# Side-chain changes in a nanobody against a Desulfosporosinus zinc-binding protein

A lone phenylalanine, set in a helix rich in acidic residues, marked the site studied here. The target was a zinc-binding protein from Desulfosporosinus, possibly a single domain of it, and the binder was a nanobody of 120 residues. All structures were computed rather than measured, so every effect on binding is a prediction.

Target sequence: MKIGIVACSGASNTGILTTKASLKALSKDENLGIVCAMGIPLGLENIVTNAKKHDKFIALNGCELQCATKALATIELKPDQNVVLTKDLNIAKNKNYDEETHLEEVVEFVLDAARSLKEE

Starting nanobody: EVQLAESGGGLVEPGGSLRLSCAASGRASDIQYMGWGRQAPGKQRELVATIFPSGTAFYVDSVKGRFTISRDNAKNTVYLQMNSLKPEDTAVYYCNALVLLSGGRYRNSWGQGTQVTVSS

Predicted complex (target, then binder):
Amino acid sequence: MKIGIVACSGASNTGILTTKASLKALSKDENLGIVCAMGIPLGLENIVTNAKKHDKFIALNGCELQCATKALATIELKPDQNVVLTKDLNIAKNKNYDEETHLEEVVEFVLDAARSLKEE
Amino acid sequence: EVQLAESGGGLVEPGGSLRLSCAASGRASDIQYMGWGRQAPGKQRELVATIFPSGTAFYVDSVKGRFTISRDNAKNTVYLQMNSLKPEDTAVYYCNALVLLSGGRYRNSWGQGTQVTVSS
Repeated sequence: MKIGIVACSGASNTGILTTKASLKALSKDENLGIVCAMGIPLGLENIVTNAKKHDKFIALNGCELQCATKALATIELKPDQNVVLTKDLNIAKNKNYDEETHLEEVVEFVLDAARSLKEE
Repeated sequence: EVQLAESGGGLVEPGGSLRLSCAASGRASDIQYMGWGRQAPGKQRELVATIFPSGTAFYVDSVKGRFTISRDNAKNTVYLQMNSLKPEDTAVYYCNALVLLSGGRYRNSWGQGTQVTVSS
């Protein structure tokens, strides 16, 4: 099973955290892959083709704007899990981009979400 | 719907201990993680401990080393062992569950709360 993570572009601490957590989770679960969030709405053929090779999707959004979820929607895909770090994991949004206080918690969330998707 | 039932609050002297319990019922298989939040008078509610199905736990700094969260996955029950209690730990403690909804979205579910009072 191939699970695609679509992360936020990183204009905030929570946005940066989605990318950092994705990279750490990727190293711990071989079923995970990263899908380029920017190339999808730009319609870049190789990126859209790669996205569609995944069986499931986790949209890892930094805030309630849900850019990763919206990116998938442009190619008519819905995430199988749609998480918002500020709302769902109660991580305060700010501009301290280097803060990693919650990094391991988000990594654990992604790994657990992947585990849940494999058990469906 | 997930229903959360807390117990174990009370009055205790500084340095004392309490153990909180929370049983989840209803659609408990949809729970991603469980935790405890607290709300002191005049303050916002804050998550203080969370635990994933793997048993991995996270704490805010103010309670590290004093509080221990644990869970019984078979019973969907979470416990908070609170040791070395201080007057500043006085709050209403709320059980929390992050619940996966249909369509892949999440919702924080909260219990009704149990009062913990630490005073001489």

Residues are numbered sequentially along each chain, without an antibody numbering scheme. The target's phenylalanine, F109, shared its helix with E104, E105, E108 and D112, which faced the binder's CDR2. The binder's CDR3 reached the target's Q81–V83 strand and nearby K87 and D88, while CDR1 met D88 and L89. Each mutant was built on and compared with the best design so far, called the reference, which was initially the starting nanobody.

## F58N and L100T

After F58N and L100T, the binder was predicted to bind far more loosely. F58, in CDR2, had rested against target E104, E105 and E108, whereas L100, in CDR3, had only grazed Q81. The mutant could not be placed reliably on the target, so its contacts were unknown and the two effects could not be separated.

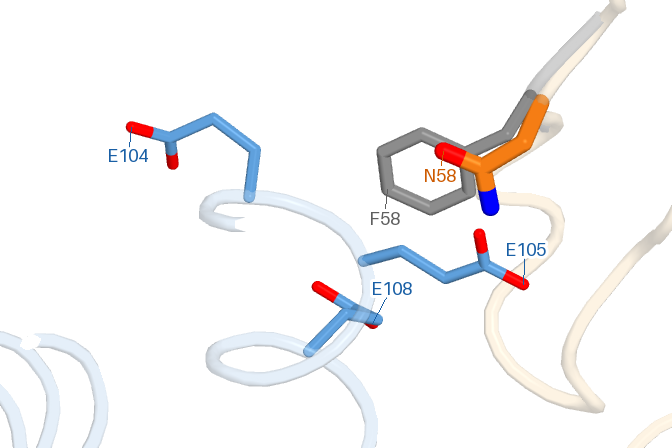
F58N, overlaid on the reference pose beside target E104, E105 and E108, with the old side chain gray, the new one orange and target residues blue. Here and below, any dashes link polar atoms that lie close in one sampled model; a bond that most other predictions lack is treated as absent in the text.

## F52K and G104L

The mutant with F52K and G104L behaved as a severely compromised binder in the models. The CDR2 ring of F52 had covered target E105, E108, F109 and D112, and G104 in CDR3 had made a backbone-to-backbone hydrogen bond with N82. No dependable pose emerged. Lysine may have fitted poorly despite the acidic surroundings, or leucine may have strained a loop that relied on glycine's flexibility.

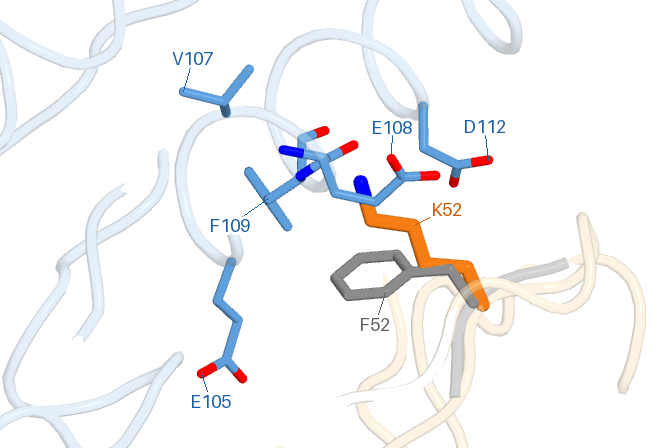
F52K, overlaid on the reference pose near target E105, E108, F109 and D112.

## F58S and N108Q

For this binder, F58S with N108Q was expected to hinder binding greatly. Serine removed the ring lying over the target's glutamates. Glutamine lengthened a CDR3 side chain that had hydrogen-bonded to the backbone of target K87 and D88, an arrangement usually sensitive to reach. The position of the mutant was uncertain, and either change could have been responsible.

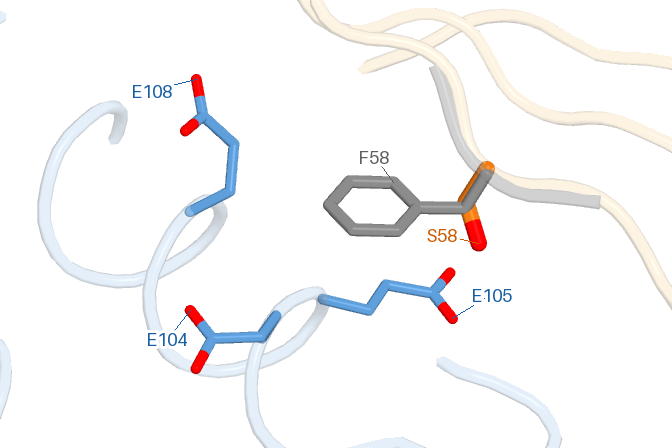
F58S, overlaid on the reference pose beside target E104, E105 and E108.

## Y33D and F58I

After Y33D and F58I, modelled binding was much weaker. Y33, in CDR1, had leaned on target L89 and hydrogen-bonded to the backbone of D88. Aspartate brought a short, negative side chain to an acidic surface, while isoleucine replaced the flat ring at 58 with a branched group. Both were plausible liabilities, but there was no trustworthy complex to inspect.

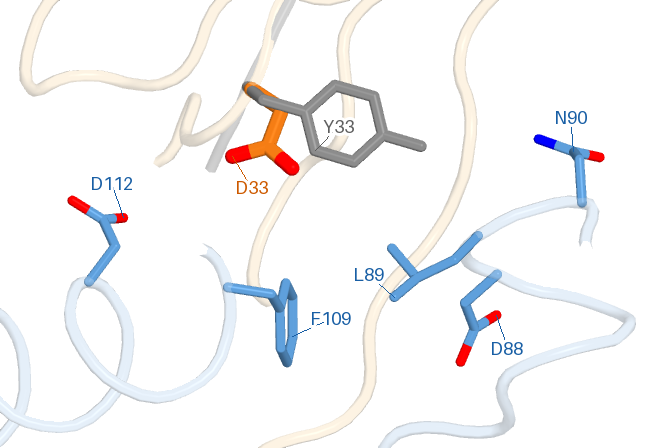
Y33D, overlaid on the reference pose near target D88, L89, N90 and F109.

## T56S and N108D

The T56S and N108D mutant was predicted to be a far poorer binder, with no settled pose. Serine took a methyl group from a CDR2 residue touching target E108. Aspartate kept the shape of binder N108 but exchanged its hydrogen-bond donor for a negative charge, probably an awkward partner for the target's K87–D88 backbone.

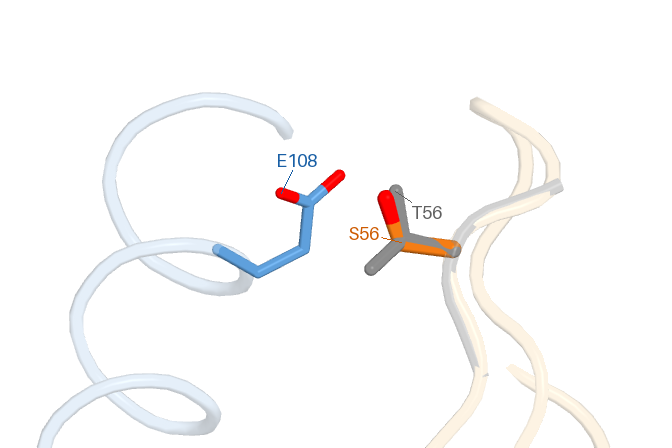
T56S, overlaid on the reference pose beside target E108.

## T50S and G104S

Together, T50S and G104S were computed to impair binding severely. T50, in CDR2, had hydrogen-bonded to target E105, and serine retained the hydroxyl needed for this. The change at 104 again put a side chain on the glycine paired with target N82. A constraint on that backbone would fit both substitutions of G104, although neither was isolated or gave a reliable pose.

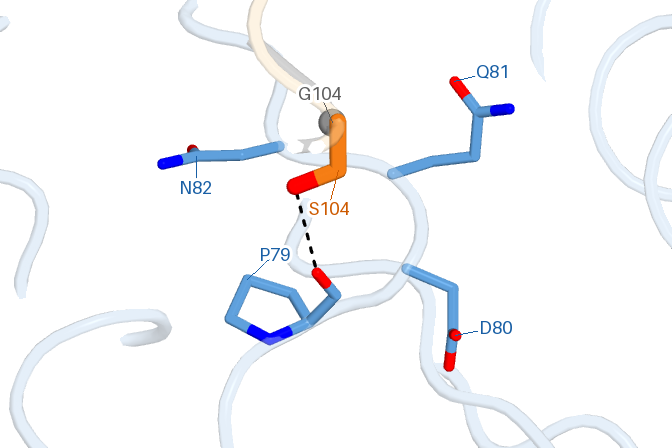
G104S beside target P79, D80, Q81 and N82.

## F58R

After F58R alone, the binder was expected to bind far more loosely. Arginine might have seemed a natural partner for target E104, E105 and E108, yet no credible pose was found. Glutamate has a hydrocarbon stem as well as a charged tip, and the phenylalanine probably used these stems as a flat resting surface that a flexible cation covered poorly.

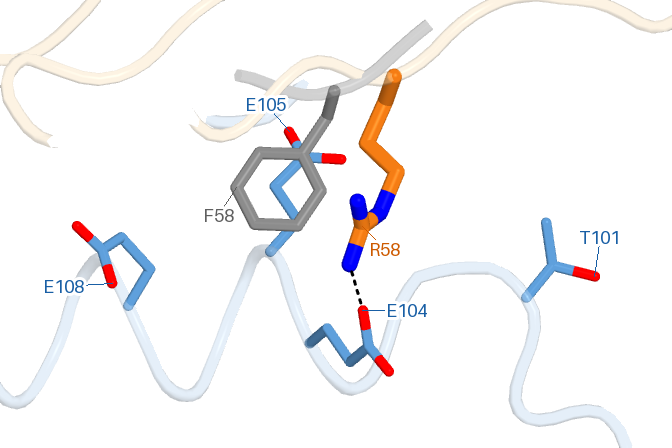
F58R beside target E104, E105 and E108.

## Y106S

Y106S behaved as a badly compromised binder in the prediction. This CDR3 tyrosine had lain against target Q81, N82, V83, D88 and F109, hydrogen-bonding to Q81 and, through its backbone, to K87. The serine mutant could not be positioned with confidence, suggesting that a large ring was needed between the target's strand and helices.

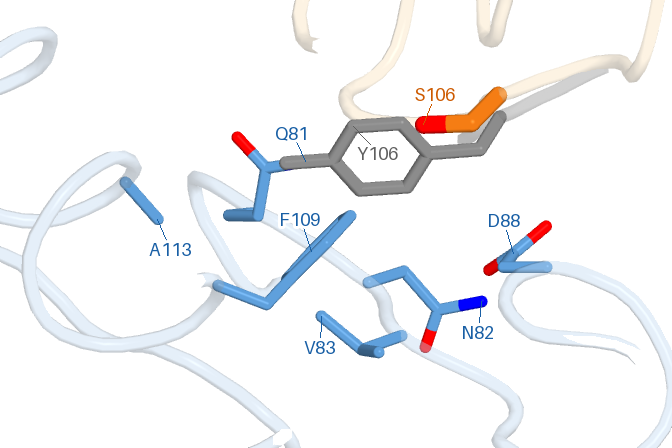
Y106S among target Q81, N82, V83, D88 and F109.

## T56K and L100R

For this binder, T56K with L100R was predicted to help binding. K56 touched target E108 as threonine had, R100 brushed Q81 and now S116, and binder Y33 gained contact with F109. Neither new residue formed a salt bridge at this stage, so the benefit may have come from general attraction to the acidic surface. Both changes were carried into the new reference.

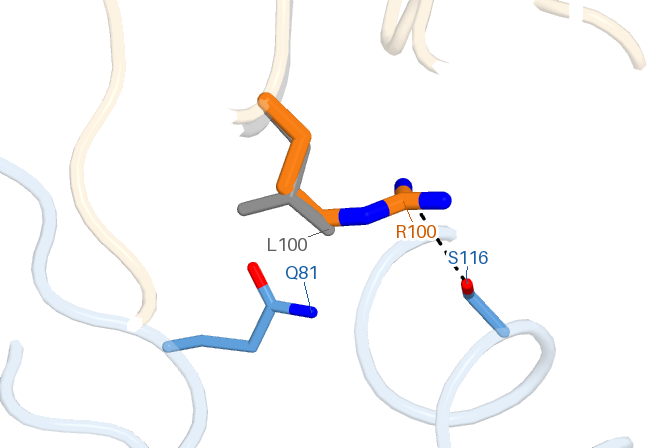
L100R near target Q81 and S116.

## F58L and Y106N

After F58L and Y106N, computed binding fell sharply. L58 still reached the same target glutamates. N106 hydrogen-bonded to Q81 and the backbone of N82 but no longer covered V83, D88 or F109. Elsewhere, binder Q32 and T50 lost their hydrogen bonds to D112 and E105, and Y33 left F109. New polar contacts apparently could not make up for the two missing rings.

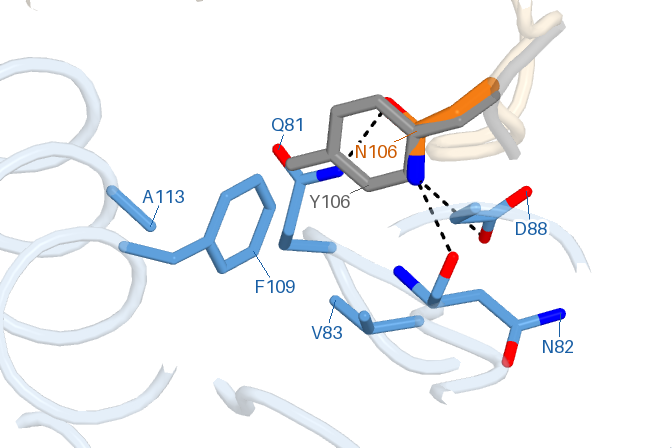
Y106N among target Q81, N82, V83, D88 and F109.

## F58I and L98V

The mutant combining F58I and L98V was modelled as a much weaker binder. I58 lost contact with target E108, and the shorter V98, in CDR3, kept F109 but lost D88. Binder Y33 gave up its hydrogen bond to D88, while T50 and F52 both disengaged from E105. Trimming these side chains seemed to loosen their neighbours as well.

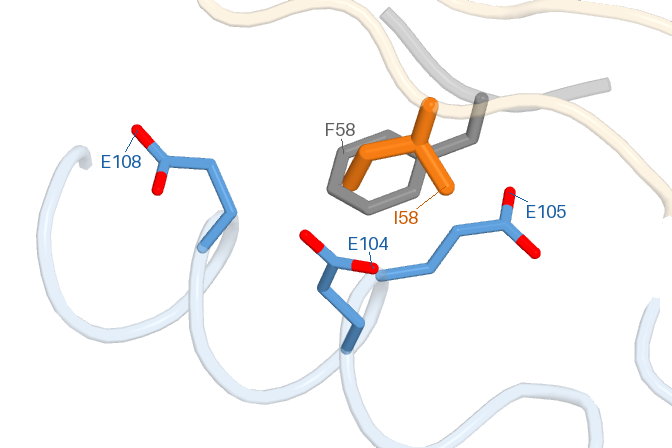
F58I beside target E104, E105 and E108.

## R105N

On its own, R105N was expected to strengthen binding. The CDR3 arginine had made only glancing contact with target N82, whereas asparagine hydrogen-bonded to it, next to the backbone pairing of binder G104. A short amide probably suited this strand better, and it also removed a positive charge that had lain near target K87 in the starting design. This mutant became the reference.

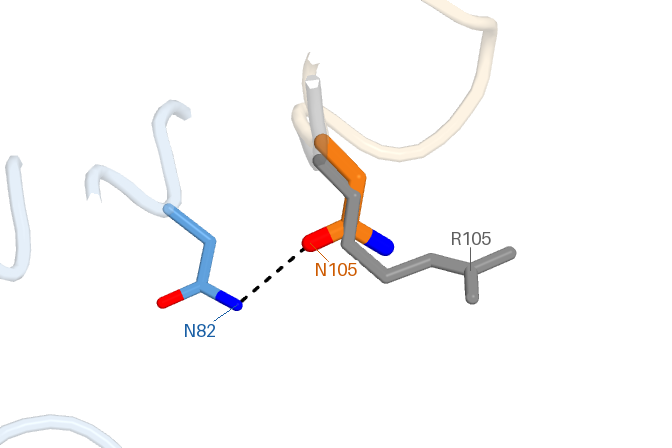
R105N beside target N82.

## F58N

After F58N, now made alone, the binder was predicted to bind far more loosely. Asparagine touched target E105 but no longer E104 or E108, and binder Y33 lost contact with F109. Together with F58R, this suggested that the breadth of the ring mattered more here than polar or charged groups did.

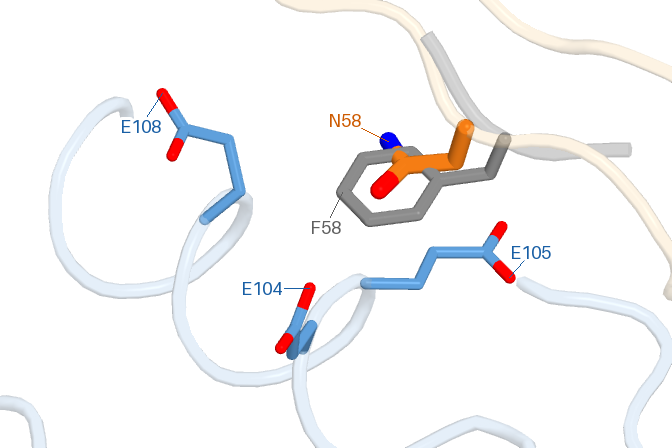
F58N beside target E104, E105 and E108.

## Y33R and F52S

The Y33R and F52S mutant behaved as an improved binder in the models. R33 gave up tyrosine's contacts with target D88 and F109 but stayed against L89, hydrogen-bonded to the L89 backbone and to N90, and formed a salt bridge with E105. S52 exchanged the ring's broad coverage for a hydrogen bond to target E108, and binder N108 regained its bond to the D88 backbone. The small serine may have made room for the arginine, though neither was tested alone. Both entered the reference.

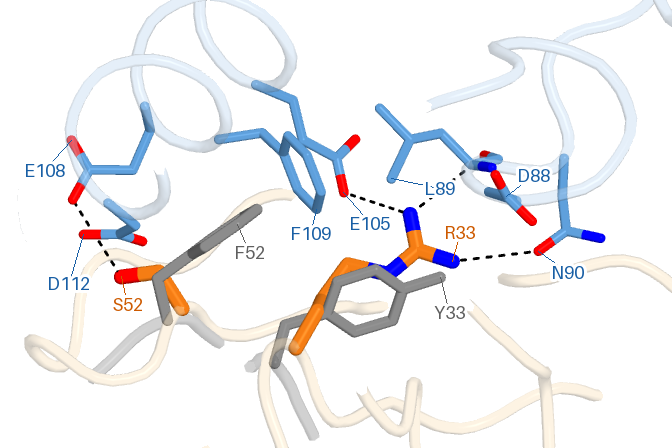
Y33R and F52S near target L89, N90, E105, E108 and F109.

## Q32R and Y106F

For this binder, Q32R with Y106F was computed to help binding. In CDR1, Q32 had rested on target F109, whereas R32 formed a salt bridge with D112. F106 lost the hydrogen bonds to Q81 and K87 but lay against Q81, N82, V83, D88 and F109. The hydroxyl therefore seemed dispensable in this pairing, provided the ring remained. Both changes were kept in the new reference.

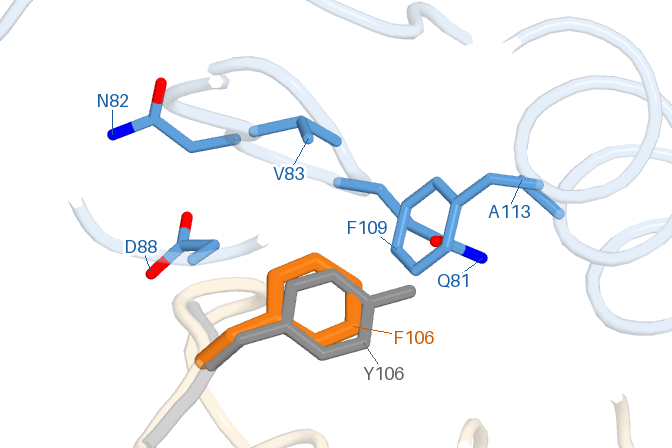
Y106F among target Q81, N82, V83, D88 and F109.

## R32Y and S54N

After R32Y and S54N, predicted binding weakened greatly. Y32 touched target F109 and replaced the D112 salt bridge with a hydrogen bond, while N54, in CDR2, switched from E108 to D112. Binder S52 lost its bond to E108, and R33 traded its bonds to L89 and N90 for one to the D88 backbone. K56 gained a salt bridge with E108, but this apparently did not offset the disturbed network.

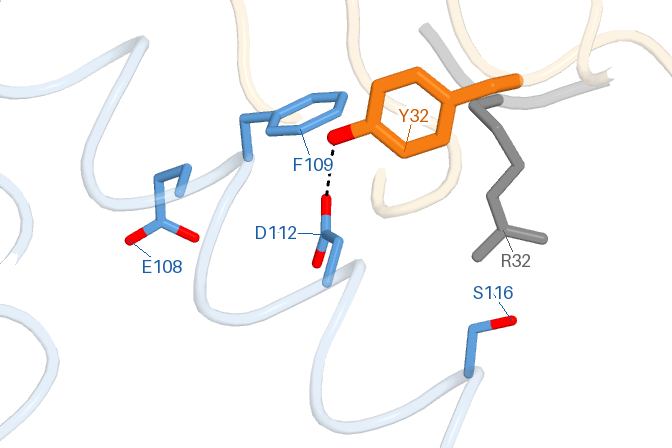
R32Y near target E108, F109, D112 and S116.

## K56Y and L98N

The K56Y and L98N mutant was expected to be a severely compromised binder. Y56 still touched target E108, though without a positive charge. N98 stayed against F109 and hydrogen-bonded to the D88 backbone, and binder R33 again shifted its bonds from L89 and N90 to D88. The lost charge, a polar amide beside the target's phenylalanine, or both may have been responsible.

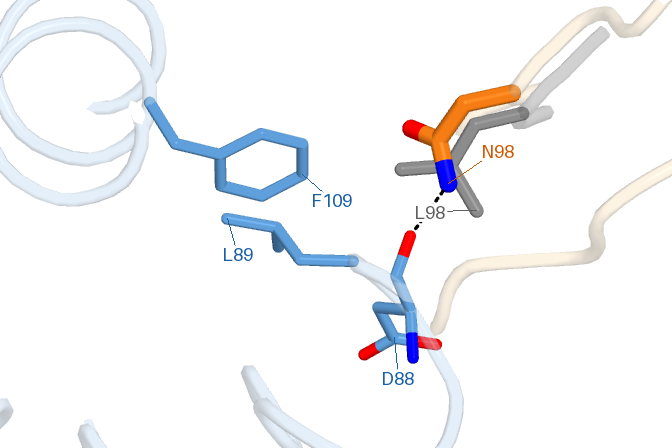
L98N near target D88, L89 and F109.

## D30E

For this binder, D30E was predicted to be essentially binding-neutral. Neither acid made a lasting contact with the target from this CDR1 position, so an extra methylene presumably had little to act on. The reference kept D30.

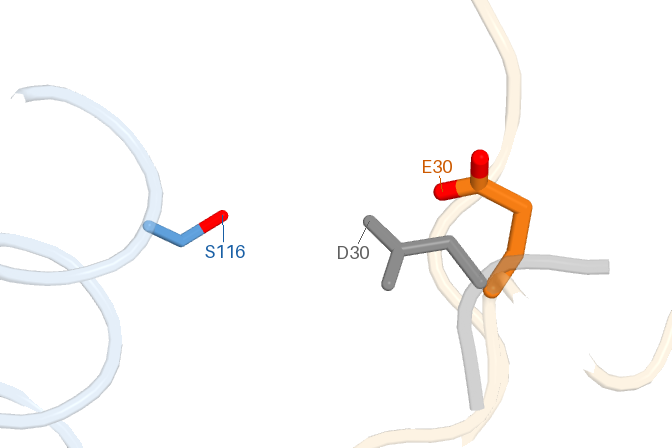
D30E with target S116.

## N108E

After N108E, the binder was modelled as binding more loosely. The asparagine's hydrogen bonds to the backbone of target K87 and D88 disappeared, the glutamate merely skimmed N90, and binder R33 lost its bond to the L89 backbone. A short, neutral donor seemed to be required, consistent with the earlier mutants containing N108Q and N108D. The change was discarded.

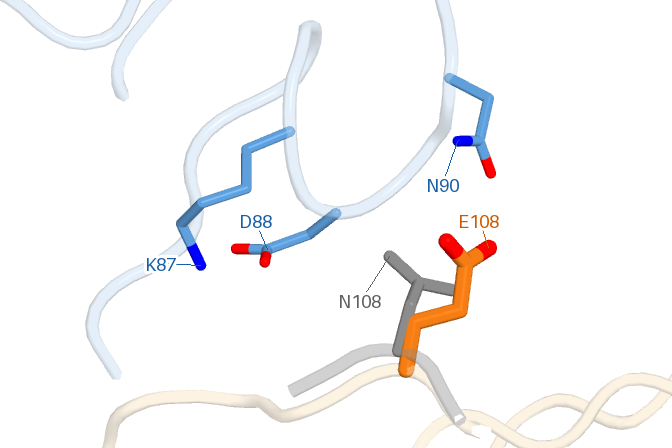
N108E near target K87, D88 and N90.

## The resulting design and the demands of the site

The best design was the reference established by Q32R and Y106F, which also carried Y33R, F52S, T56K, L100R and R105N. It was predicted to bind far better than the starting nanobody, with a confidently modelled interface. In this complex, binder R100 also hydrogen-bonded to target S116 and formed a salt bridge with E120.

Final nanobody: EVQLAESGGGLVEPGGSLRLSCAASGRASDIRRMGWGRQAPGKQRELVATISPSGKAFYVDSVKGRFTISRDNAKNTVYLQMNSLKPEDTAVYYCNALVRLSGGNFRNSWGQGTQVTVSS

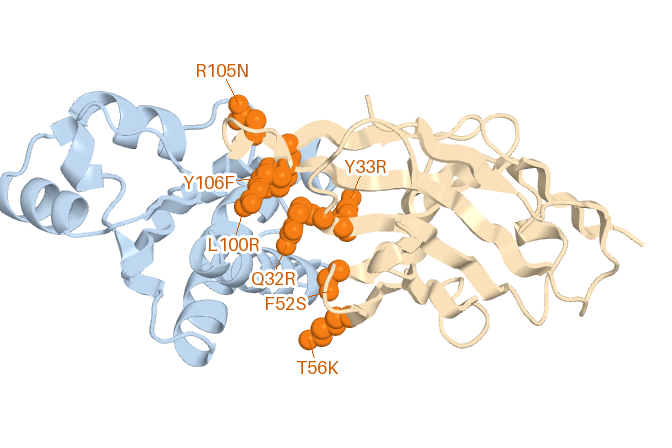
The final complex, with the target pale blue, the binder pale orange and side chains that differ from the start as orange spheres.

The predictions favored two aromatic anchors on the binder: phenylalanine at 58, over the target's glutamates, and a ring at 106, between target V83, D88 and F109. Leucine at 98 added nonpolar cover for F109. Around these anchors, the preferred design placed arginines at 32, 33 and 100 opposite target D112, E105 and E120, and lysine at 56 beside E108, although each arrived with a second change.

Short polar residues completed the favored interface. Hydroxyls at binder positions 50, 52 and 54 met target E105 and E108, G104 and N105 engaged the strand at N82, and N108 held the K87–D88 backbone. The predictions argued most clearly against replacing F58, even with a complementary charge, removing the ring at 106, or putting an acid at 108. Less certainly, since those changes came only in pairs, they also disfavored a side chain at 104, a smaller or polar residue at 98, and an acid at 33.